# Antibody replacements against a phage tail assembly protein

The target was a phage tail assembly protein: MNPMQPDPAANDSQADASAAAAIAAPDHDDPATHTLDTPLVRGNQTITSITLRKPKSGELRGVSLSDLVSLDVVALSKVLPRISSPMLTEADVAAIDPADLVQLGGIFAGFLMPKAVKSRLASQTA

The starting antibody Fv, numbered sequentially along each chain, was: VH: EVQLVESGGGLVQPGGSLRLSCAASGFTFLIAPMSWVRQAPGKGPEWVANITFILGMKHYVDSVKGRFTISRDNAKNSLYLQMNSLRAEDTAVYYCARPQPFYKDLAYWGQGTLVTVSS VL: DIQMTQSPSSLSASVGDRVTVTCRASEFIDYRVNWYQQKPGKAPKVLIYAANNLQSGVPSRFSGSGSGTDFTLTISSLQPEDFATYYCQQDYDFPWTFGQGTKLEIK

This is the structural model for those sequences.
């Protein structure tokens, strides 16, 4: 059974452009915060933003690198909880609005890309 | 809308080379991995190669390893397949394809470009 | 390599019939199967992704089920435009592989 069903973004060119900009951000290794378009409610807490930090190599354990670099939803559900503040669960990641998940995926991708590659992307405006 | 347009197909003799290009446009998921898929006449599709945007990781079907090279130029939104040492069994329509966000299914396909390898 | 075996290879059915196509993987692939429709002269078009998710714009008469090694594509009420060849495909492990196809003919 596949647990997660973010709707594929079929003509969301603005979300792609925003994700590309997040990847190209100048503070490559610094934690980055995304303000959620759709706040995440859990218990008596409402999460309005999520900060991701650069993962340590051990925090990628148990998830295929091929899946991570493809931004596979199951792979993201396993890794984002390990690097997020506030700390997310796998269920929380599954509940994130797809447009917000694209932004978080872009931040994560930026942590994995070599500095030279990010610099070339930054010079390429969307 | 995402558009994928292949070019570079044609007739070539066995042992020859061709370079296929795929021009991508639309910003629906620029950071997605991309694939080449081929379909020989009267046969089903065969996945040939994949390259990720992140880290540029490459994978190939065994029958083309050492002969084909996938590459991408992210500044030009282009995908390439360099095909060397071509064989008759490489004759096919070649498609570039990419997934929808968060999944690996091939949701977007080009129109295809025909490669014919014959004497 | 993971082999994907479809059955039947071809079938004929009437408009309004319920049609099923099965796909078996040679090893465990969890839910990582996709179903494609291909009409002559056209590229394949995804119908179902990740075993049971309906692609946007695909009619609700199409559905997918299964996990592990056995998967099914169902068309609940066959329409004339459903004449095509159907392929399953796994994306669990490289090389990604397609089934040999099921040709559906409308009586």
């Amino acid at each position: 059974m596949n647990p997660m069903q973010p709707d594929p973004a079929a003509n969301d060119s603005q979300a792609d452009a925003s994700a590309a900009a997040a990847i190209a951000a100048p503070d490559h290794d610094d934690p980055a915060t995304h303000t959620l378009d759709t706040p995440l409610v859990r218990g008596n807490q409402t999460i309005t933003s999520i900060t991701l930090r650069k993962p340590k190599s051990g925090e990628l354990r148990g998830v295929s690198l091929s899946d991570l670099v493809s931004l596979d939803v199951v792979a993201l559900s396993k890794v984002l909880p390990r690097i997020s503040s506030p700390m997310l669960t796998e269920a929380d990641v599954a509940a994130i609005d797809p447009a917000d998940l694209v932004q978080l995926g872009g931040i994560f991708a930026g942590f994995l890309m070599p500095k030279a590659v990010k610099s070339r992307l930054a010079s390429q405006t969307a | 809308e995402v558009q994928l347009v292949e070019s570079g197909g044609g007739l070539v003799q066995p042992g020859g080379s061709l370079r296929l290009s795929c021009a991508a446009s639309g910003f629906t998921f620029l950071i997605a991995p991309m694939s080449w898929v081929r379909q020989a006449p009267g046969k089903g599709p065969e996945w040939v190669a994949n390259i990720t945007f992140i880290l540029g990781m490459k994978h190939y079907v065994d029958s083309v390893k050492g002969r084909f090279t996938i590459s991408r130029d992210n500044a030009k939104n282009s995908l390439y397949l360099q095909m060397n040492s071509l064989r008759a069994e490489d004759t096919a329509v070649y498609y570039c394809a990419r997934p929808q966000p968060f999944y690996k299914d091939l949701a977007y396909w080009g129109q295809g470009t025909l490669v014919t390898v014959s004497s | 390599d993971i082999q994907m075996t479809q059955s039947p290879s071809s079938l004929s059915a009437s408009v309004g019939d319920r049609v099923t196509v099965t796909c078996r993987a040679s090893e465990f692939i969890d839910y990582r199967v996709n179903w494609y429709q291909q009409k002559p002269g056209k590229a394949p078009k995804v119908l179902i992704y990740a075993a049971n998710n309906l692609q946007s714009g695909v009619p609700s008469r199409f559905s997918g089920s299964g996990s592990g090694t056995d998967f099914t594509l169902t068309i609940s009420s066959l329409q004339p435009e459903d004449f095509a060849t159907y392929y399953c495909q796994q994306d669990y492990d490289f090389p990604w592989t397609f089934g040999q196809g099921t040709k559906l003919e409308i009586k």

Nothing was measured in the laboratory; every structure and outcome was a computational prediction.

## Trial 1: heavy-chain P101->V and Y103->D

This pair was predicted to underperform the running best, the starting design, by a wide margin. In CDR-H3, P101 had only grazed target P8, while Y103 lay against target P6 and V73. The variant could not be placed reliably. Trading a ring for a charge beside nonpolar residues was a plausible cause, though the pair did not isolate it.

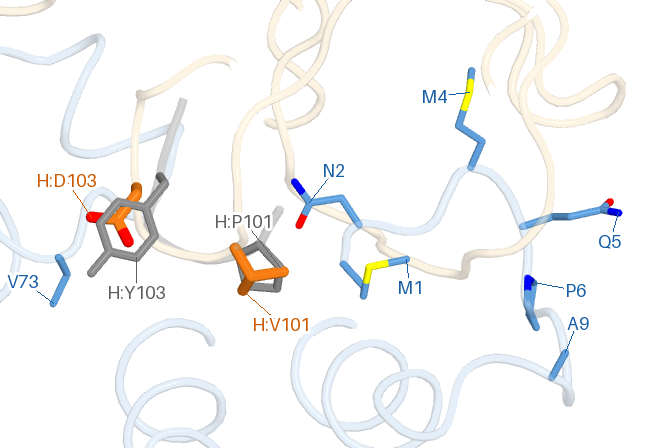
Heavy-chain P101->V and Y103->D, with old side chains gray, new ones orange, and target residues, including P6 and V73, blue. Dashes in these pictures mark polar contacts in a single prediction; the discussion ignores those that don't recur across predictions.

## Trial 2: heavy-chain L30->I and P33->N, light-chain Y31->F

This variant was a stronger predicted binder than the running best and replaced it. In CDR-H1, position 30 went from brushing target D16 to resting on L121. N33 hydrogen-bonded to the backbone of target S70, a bond proline could not donate. In CDR-L1, F31 kept target V74 but lost N2 and P3. The pose also shifted, so no single replacement could be credited.

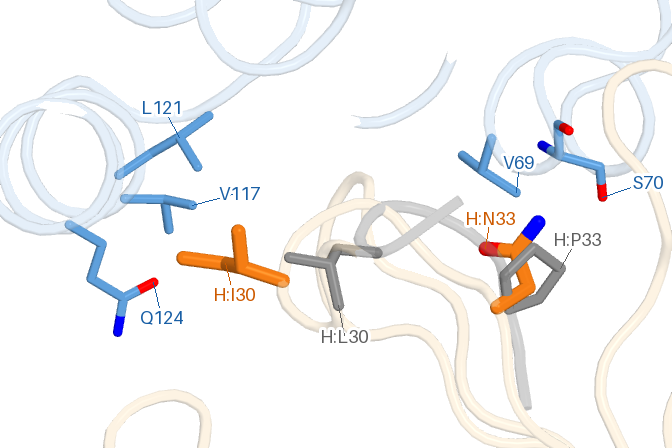
Heavy-chain L30->I and P33->N near target S70 and L121, with the old binder superimposed on the new pose.

## Trial 3: heavy-chain P101->M

This replacement was a predicted improvement on the running best and was kept. Proline had rested on target D12, whereas methionine reached D16, A19 and V102, and heavy-chain F53 gained target L71. A long, flexible, nonpolar side chain apparently suited the space between these helical residues.

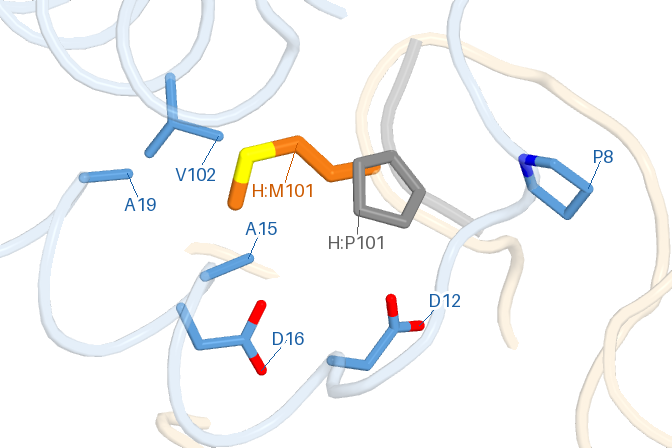
Heavy-chain P101->M with target D12, D16, A19 and V102.

## Trial 4: heavy-chain N33->S and K104->N, light-chain Y49->R

In the model, this variant engaged the target far less strongly than the running best did, and no trustworthy pose emerged. N33 had bonded to the target S70 backbone. K104, in CDR-H3, had lain against target D67 and D72, forming a salt bridge with D67. Framework Y49 had merely skimmed target D7 and P8. Removing a positive charge beside two aspartates may have contributed.

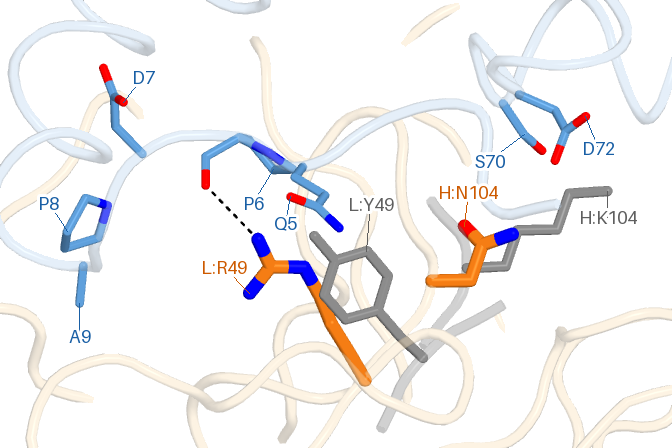
Heavy-chain K104->N and light-chain Y49->R near target D7, P8 and D72.

## Trial 5: heavy-chain I31->R, light-chain F94->N

These replacements were predicted to underperform the running best. I31, in CDR-H1, had nestled among target D16, A19, A20, I23 and L121; arginine kept only I23. Position 94, in CDR-L3, grazed target S66 either way. The pose shifted, and heavy-chain R98 lost its salt bridge to target D16. The largely nonpolar patch probably accommodated arginine poorly.

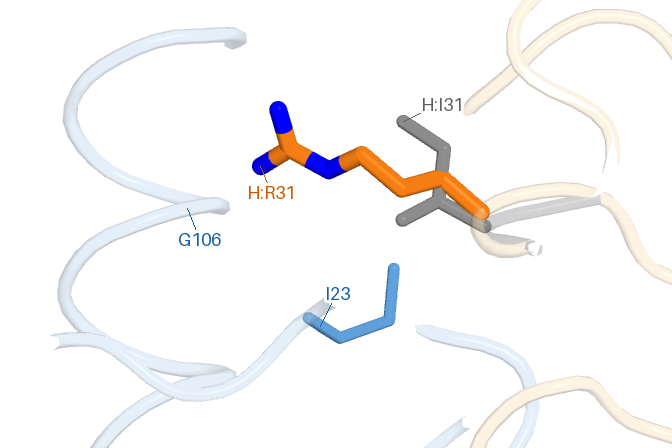
Heavy-chain I31->R near target I23 and G106, with the old binder superimposed on the new pose.

## Trial 6: heavy-chain I30->H, N33->W and F102->W

Set against the running best, this variant was a much weaker predicted binder, without a dependable pose. F102, in CDR-H3, had occupied a hydrophobic pocket of target L71, V73, L76, L101 and V102, and shared a backbone hydrogen bond with V73. Tryptophan may have been too bulky there, but the contacts of I30 with target L121 and N33 with target S70 were also at stake.

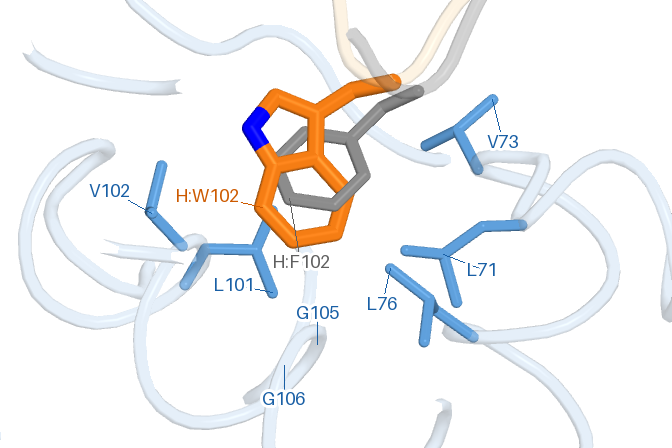
Heavy-chain F102->W among target L71, V73, L76, L101 and V102, superimposed on the earlier pose.

## Trial 7: heavy-chain Y103->D

Alone, this replacement was a large predicted regression from the running best, leaving the pose uncertain. Tyrosine had covered target P6 and V73 and hydrogen-bonded to the M4 backbone. Aspartate likely lacked the reach and nonpolar surface for this role, and may have been repelled by target D72. This made it a likely cause in trial 1 too.

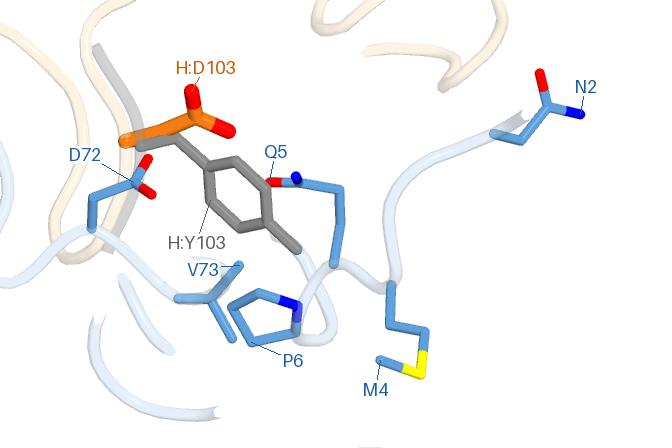
Heavy-chain Y103->D with target M4, P6, D72 and V73.

## Trial 8: heavy-chain N33->A, F102->G and K104->S

This variant was expected to engage the target far less strongly than the running best did, and had no convincing placement. It removed the amide that bonded to target S70, the ring that filled the L76 pocket and the charge that paired with D67. Any of these losses could have mattered.

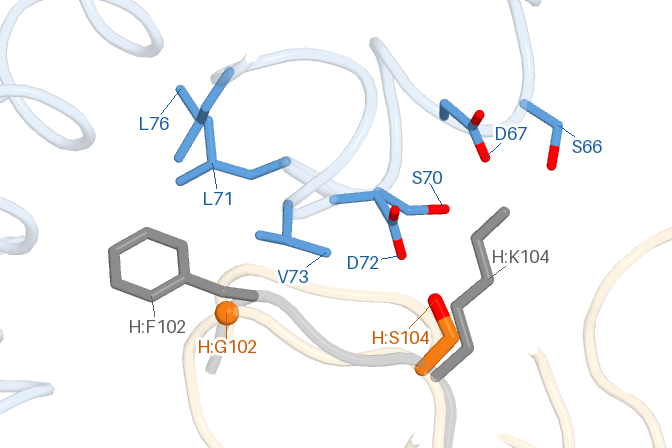
Heavy-chain F102->G and K104->S near target D67, V73 and L76, superimposed on the earlier pose.

## Trial 9: heavy-chain G26->F, R98->N and Y103->N

This set was predicted to fall far short of the running best, again without a credible pose. The G26 backbone, in CDR-H1, had hydrogen-bonded to target S13, and R98, in CDR-H3, had paired with target D16. Neutral asparagine at 103 was consistent with a need for the ring over target P6 and V73, but the accompanying replacements prevented a firm conclusion.

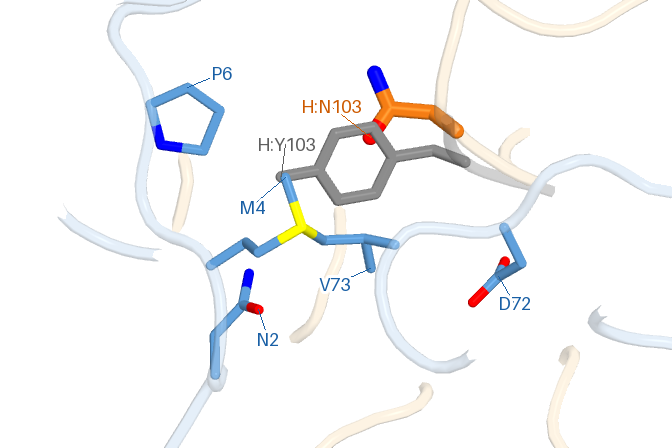
Heavy-chain Y103->N near target M4, P6 and V73, superimposed on the earlier pose.

## Trial 10: heavy-chain T28->I and Q100->K

Computed to be a stronger binder, this variant became the running best. Position 28, in CDR-H1, moved from target A20 to D16. In CDR-H3, Q100 had brushed target D12, while K100 had no lasting partner. Heavy-chain I30, N33 and M57 gained packing on target R120, S70 and S66, respectively, although light-chain R32 lost its salt bridge to target D67. The replaced residues' own contacts did not explain the gain.

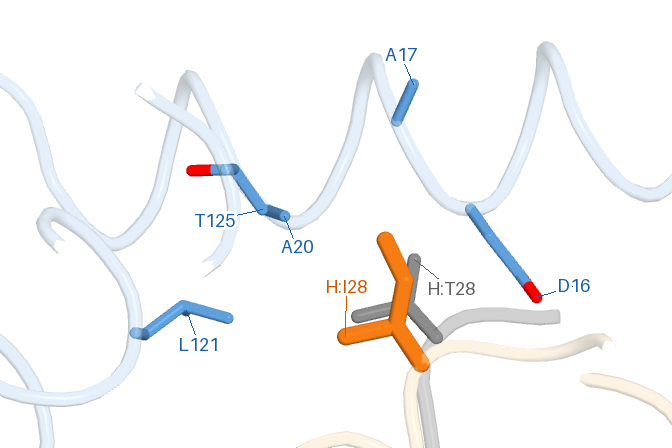
Heavy-chain T28->I with target D16, A17 and A20.

## Trial 11: heavy-chain I30->P and F53->I, light-chain S56->K

Together these were a severe predicted regression from the running best. P30 kept target L121 but lost R120 and Q124. In CDR-H2, I53 kept target L71 and M113 but lost A109, as did neighboring I54. In CDR-L2, the previously unengaged position 56 reached target P8. The smaller heavy-chain residues probably covered the target helices less well, despite new hydrogen bonds elsewhere.

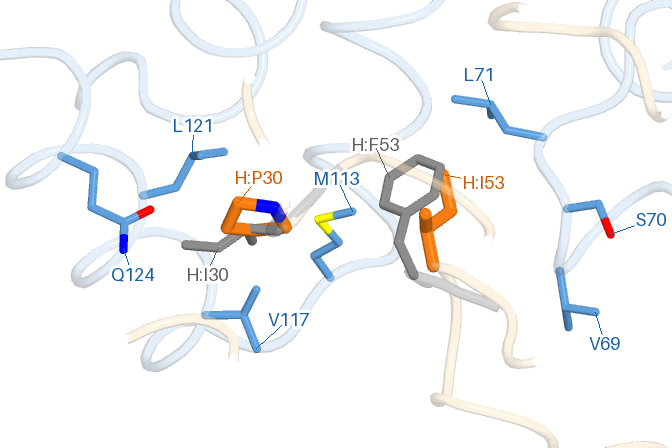
Heavy-chain I30->P and F53->I near target L71, M113, L121 and Q124.

## Trial 12: heavy-chain I28->T and M101->R, light-chain N52->S

The modelled variant engaged the target much less strongly than the running best did. T28 regained target A20 and formed a backbone hydrogen bond to D16. R101 kept target V102, exchanged A19 for A15 and made a salt bridge with D16. In CDR-L2, position 52 lost a faint touch on target Q5. Meanwhile, heavy-chain N33 let go of target S70. The new salt bridge perhaps could not repay the cost of partly burying a charge.

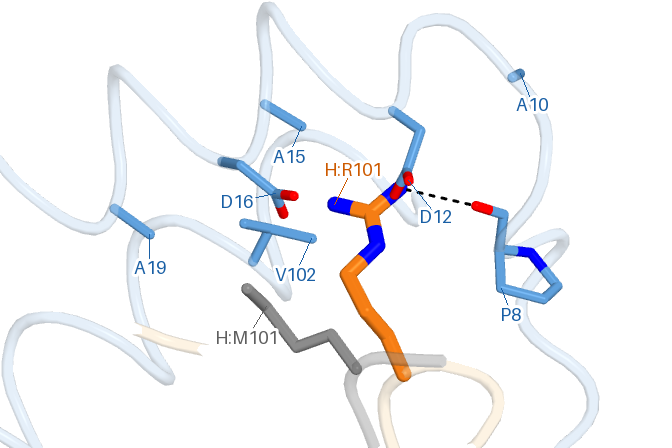
Heavy-chain M101->R with target A15, D16, A19 and V102.

## Trial 13: heavy-chain G56->D and K58->T, light-chain F94->K

This set was predicted to outperform the running best and was carried forward. Neither CDR-H2 position held the target before or after. K94 hydrogen-bonded to target S66, which phenylalanine, and asparagine in trial 5, had only grazed, so lysine's reach may have helped. Heavy-chain I54 also gained a backbone hydrogen bond with target V69, leaving the credit uncertain.

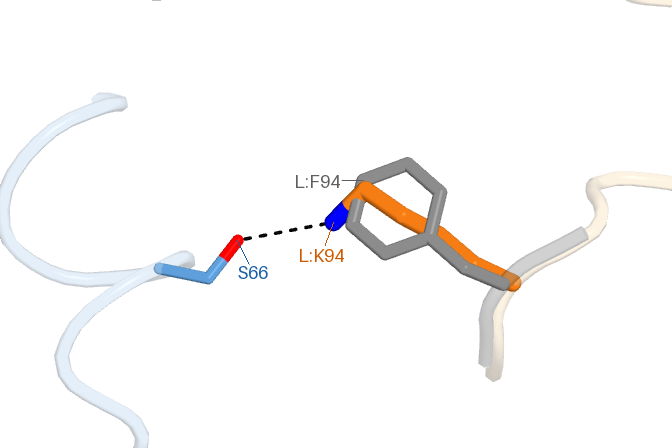
Light-chain F94->K with target S66.

## Trial 14: heavy-chain I30->Y and H59->L

Compared with the running best, this variant was a weaker predicted binder. Y30 kept target L121 but traded R120 and Q124 for A20 and T125. Position 59, in CDR-H2, only skimmed target S66 in both forms. Heavy-chain I31 lost target L121 and F53 lost target M113, suggesting that the larger ring disturbed its neighbors.

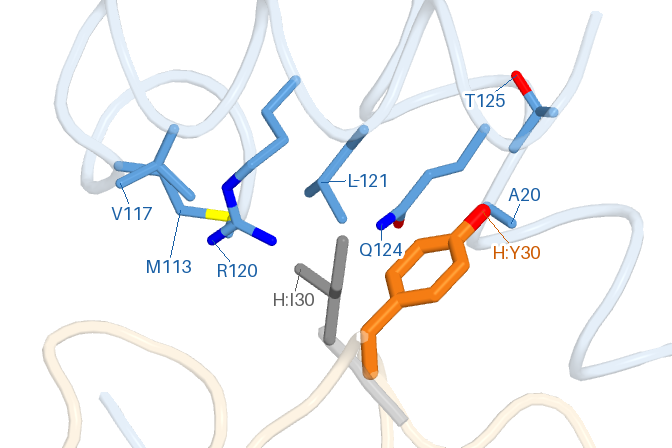
Heavy-chain I30->Y with target A20, R120, L121, Q124 and T125.

## Trial 15: heavy-chain P99->L and D105->A, light-chain S56->Y

This combination was a predicted improvement on the running best and was kept. Neither CDR-H3 position made steady target contact before or after. Y56 spread over target P6, P8 and N11, where serine had made no lasting contact; aromatic rings often stack well on proline. Heavy-chain K100 gained a salt bridge to target D12, possibly helped by removal of the nearby D105 charge.

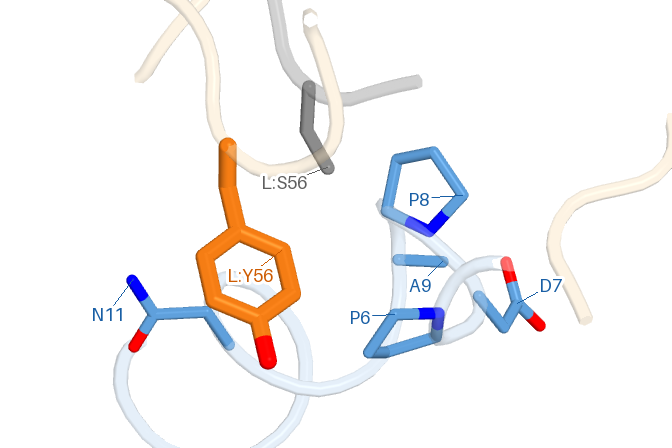
Light-chain S56->Y with target P6, P8 and N11.

## The resulting design

The overall best came from trial 15 and carried the replacements of trials 2, 3, 10, 13 and 15. It had a confidently modelled interface and was predicted to bind far better than the starting design.

Its sequence was: VH: EVQLVESGGGLVQPGGSLRLSCAASGFIFIIANMSWVRQAPGKGPEWVANITFILDMTHYVDSVKGRFTISRDNAKNSLYLQMNSLRAEDTAVYYCARLKMFYKALAYWGQGTLVTVSS VL: DIQMTQSPSSLSASVGDRVTVTCRASEFIDFRVNWYQQKPGKAPKVLIYAANNLQYGVPSRFSGSGSGTDFTLTISSLQPEDFATYYCQQDYDKPWTFGQGTKLEIK

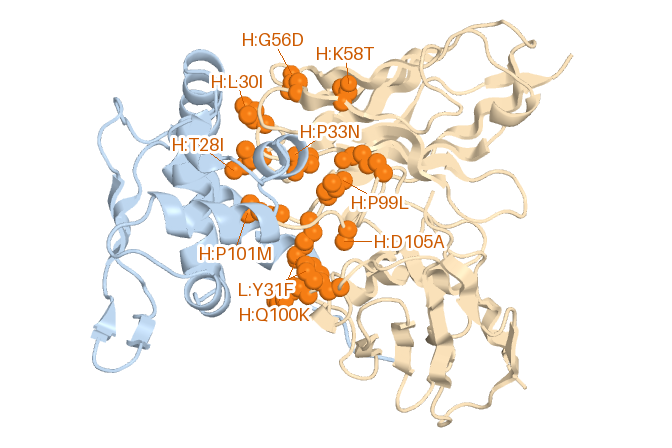
The whole complex, with the target pale blue, the binder pale orange and side chains differing from the start as orange spheres.

## What the target wanted from a binder

The predictions favored a nonpolar center: heavy-chain F102 in the target's L76 pocket, Y103 over target V73, and flexible M101 against target A19 and V102. Branched heavy-chain I30 and I31 covered target L121, while F53, I54 and M57 covered the surface around target V69 and M113.

Around this center, they favored positive side chains facing target aspartates: heavy-chain R98 at D16, K100 at D12 and K104 at D67 and D72, with light-chain R32 also at D72. Heavy-chain N33 and light-chain K94 donated hydrogen bonds to target S70 and S66, and light-chain Y56 laid a ring on target P6 and P8.

The clearest thing to avoid was aspartate at heavy-chain 103. Less certainly, because they came in groups, the predictions disfavored heavy-chain arginine at 31 or 101, resizing F53 or F102, replacing I30 or N33, and removing the charge of R98 or K104.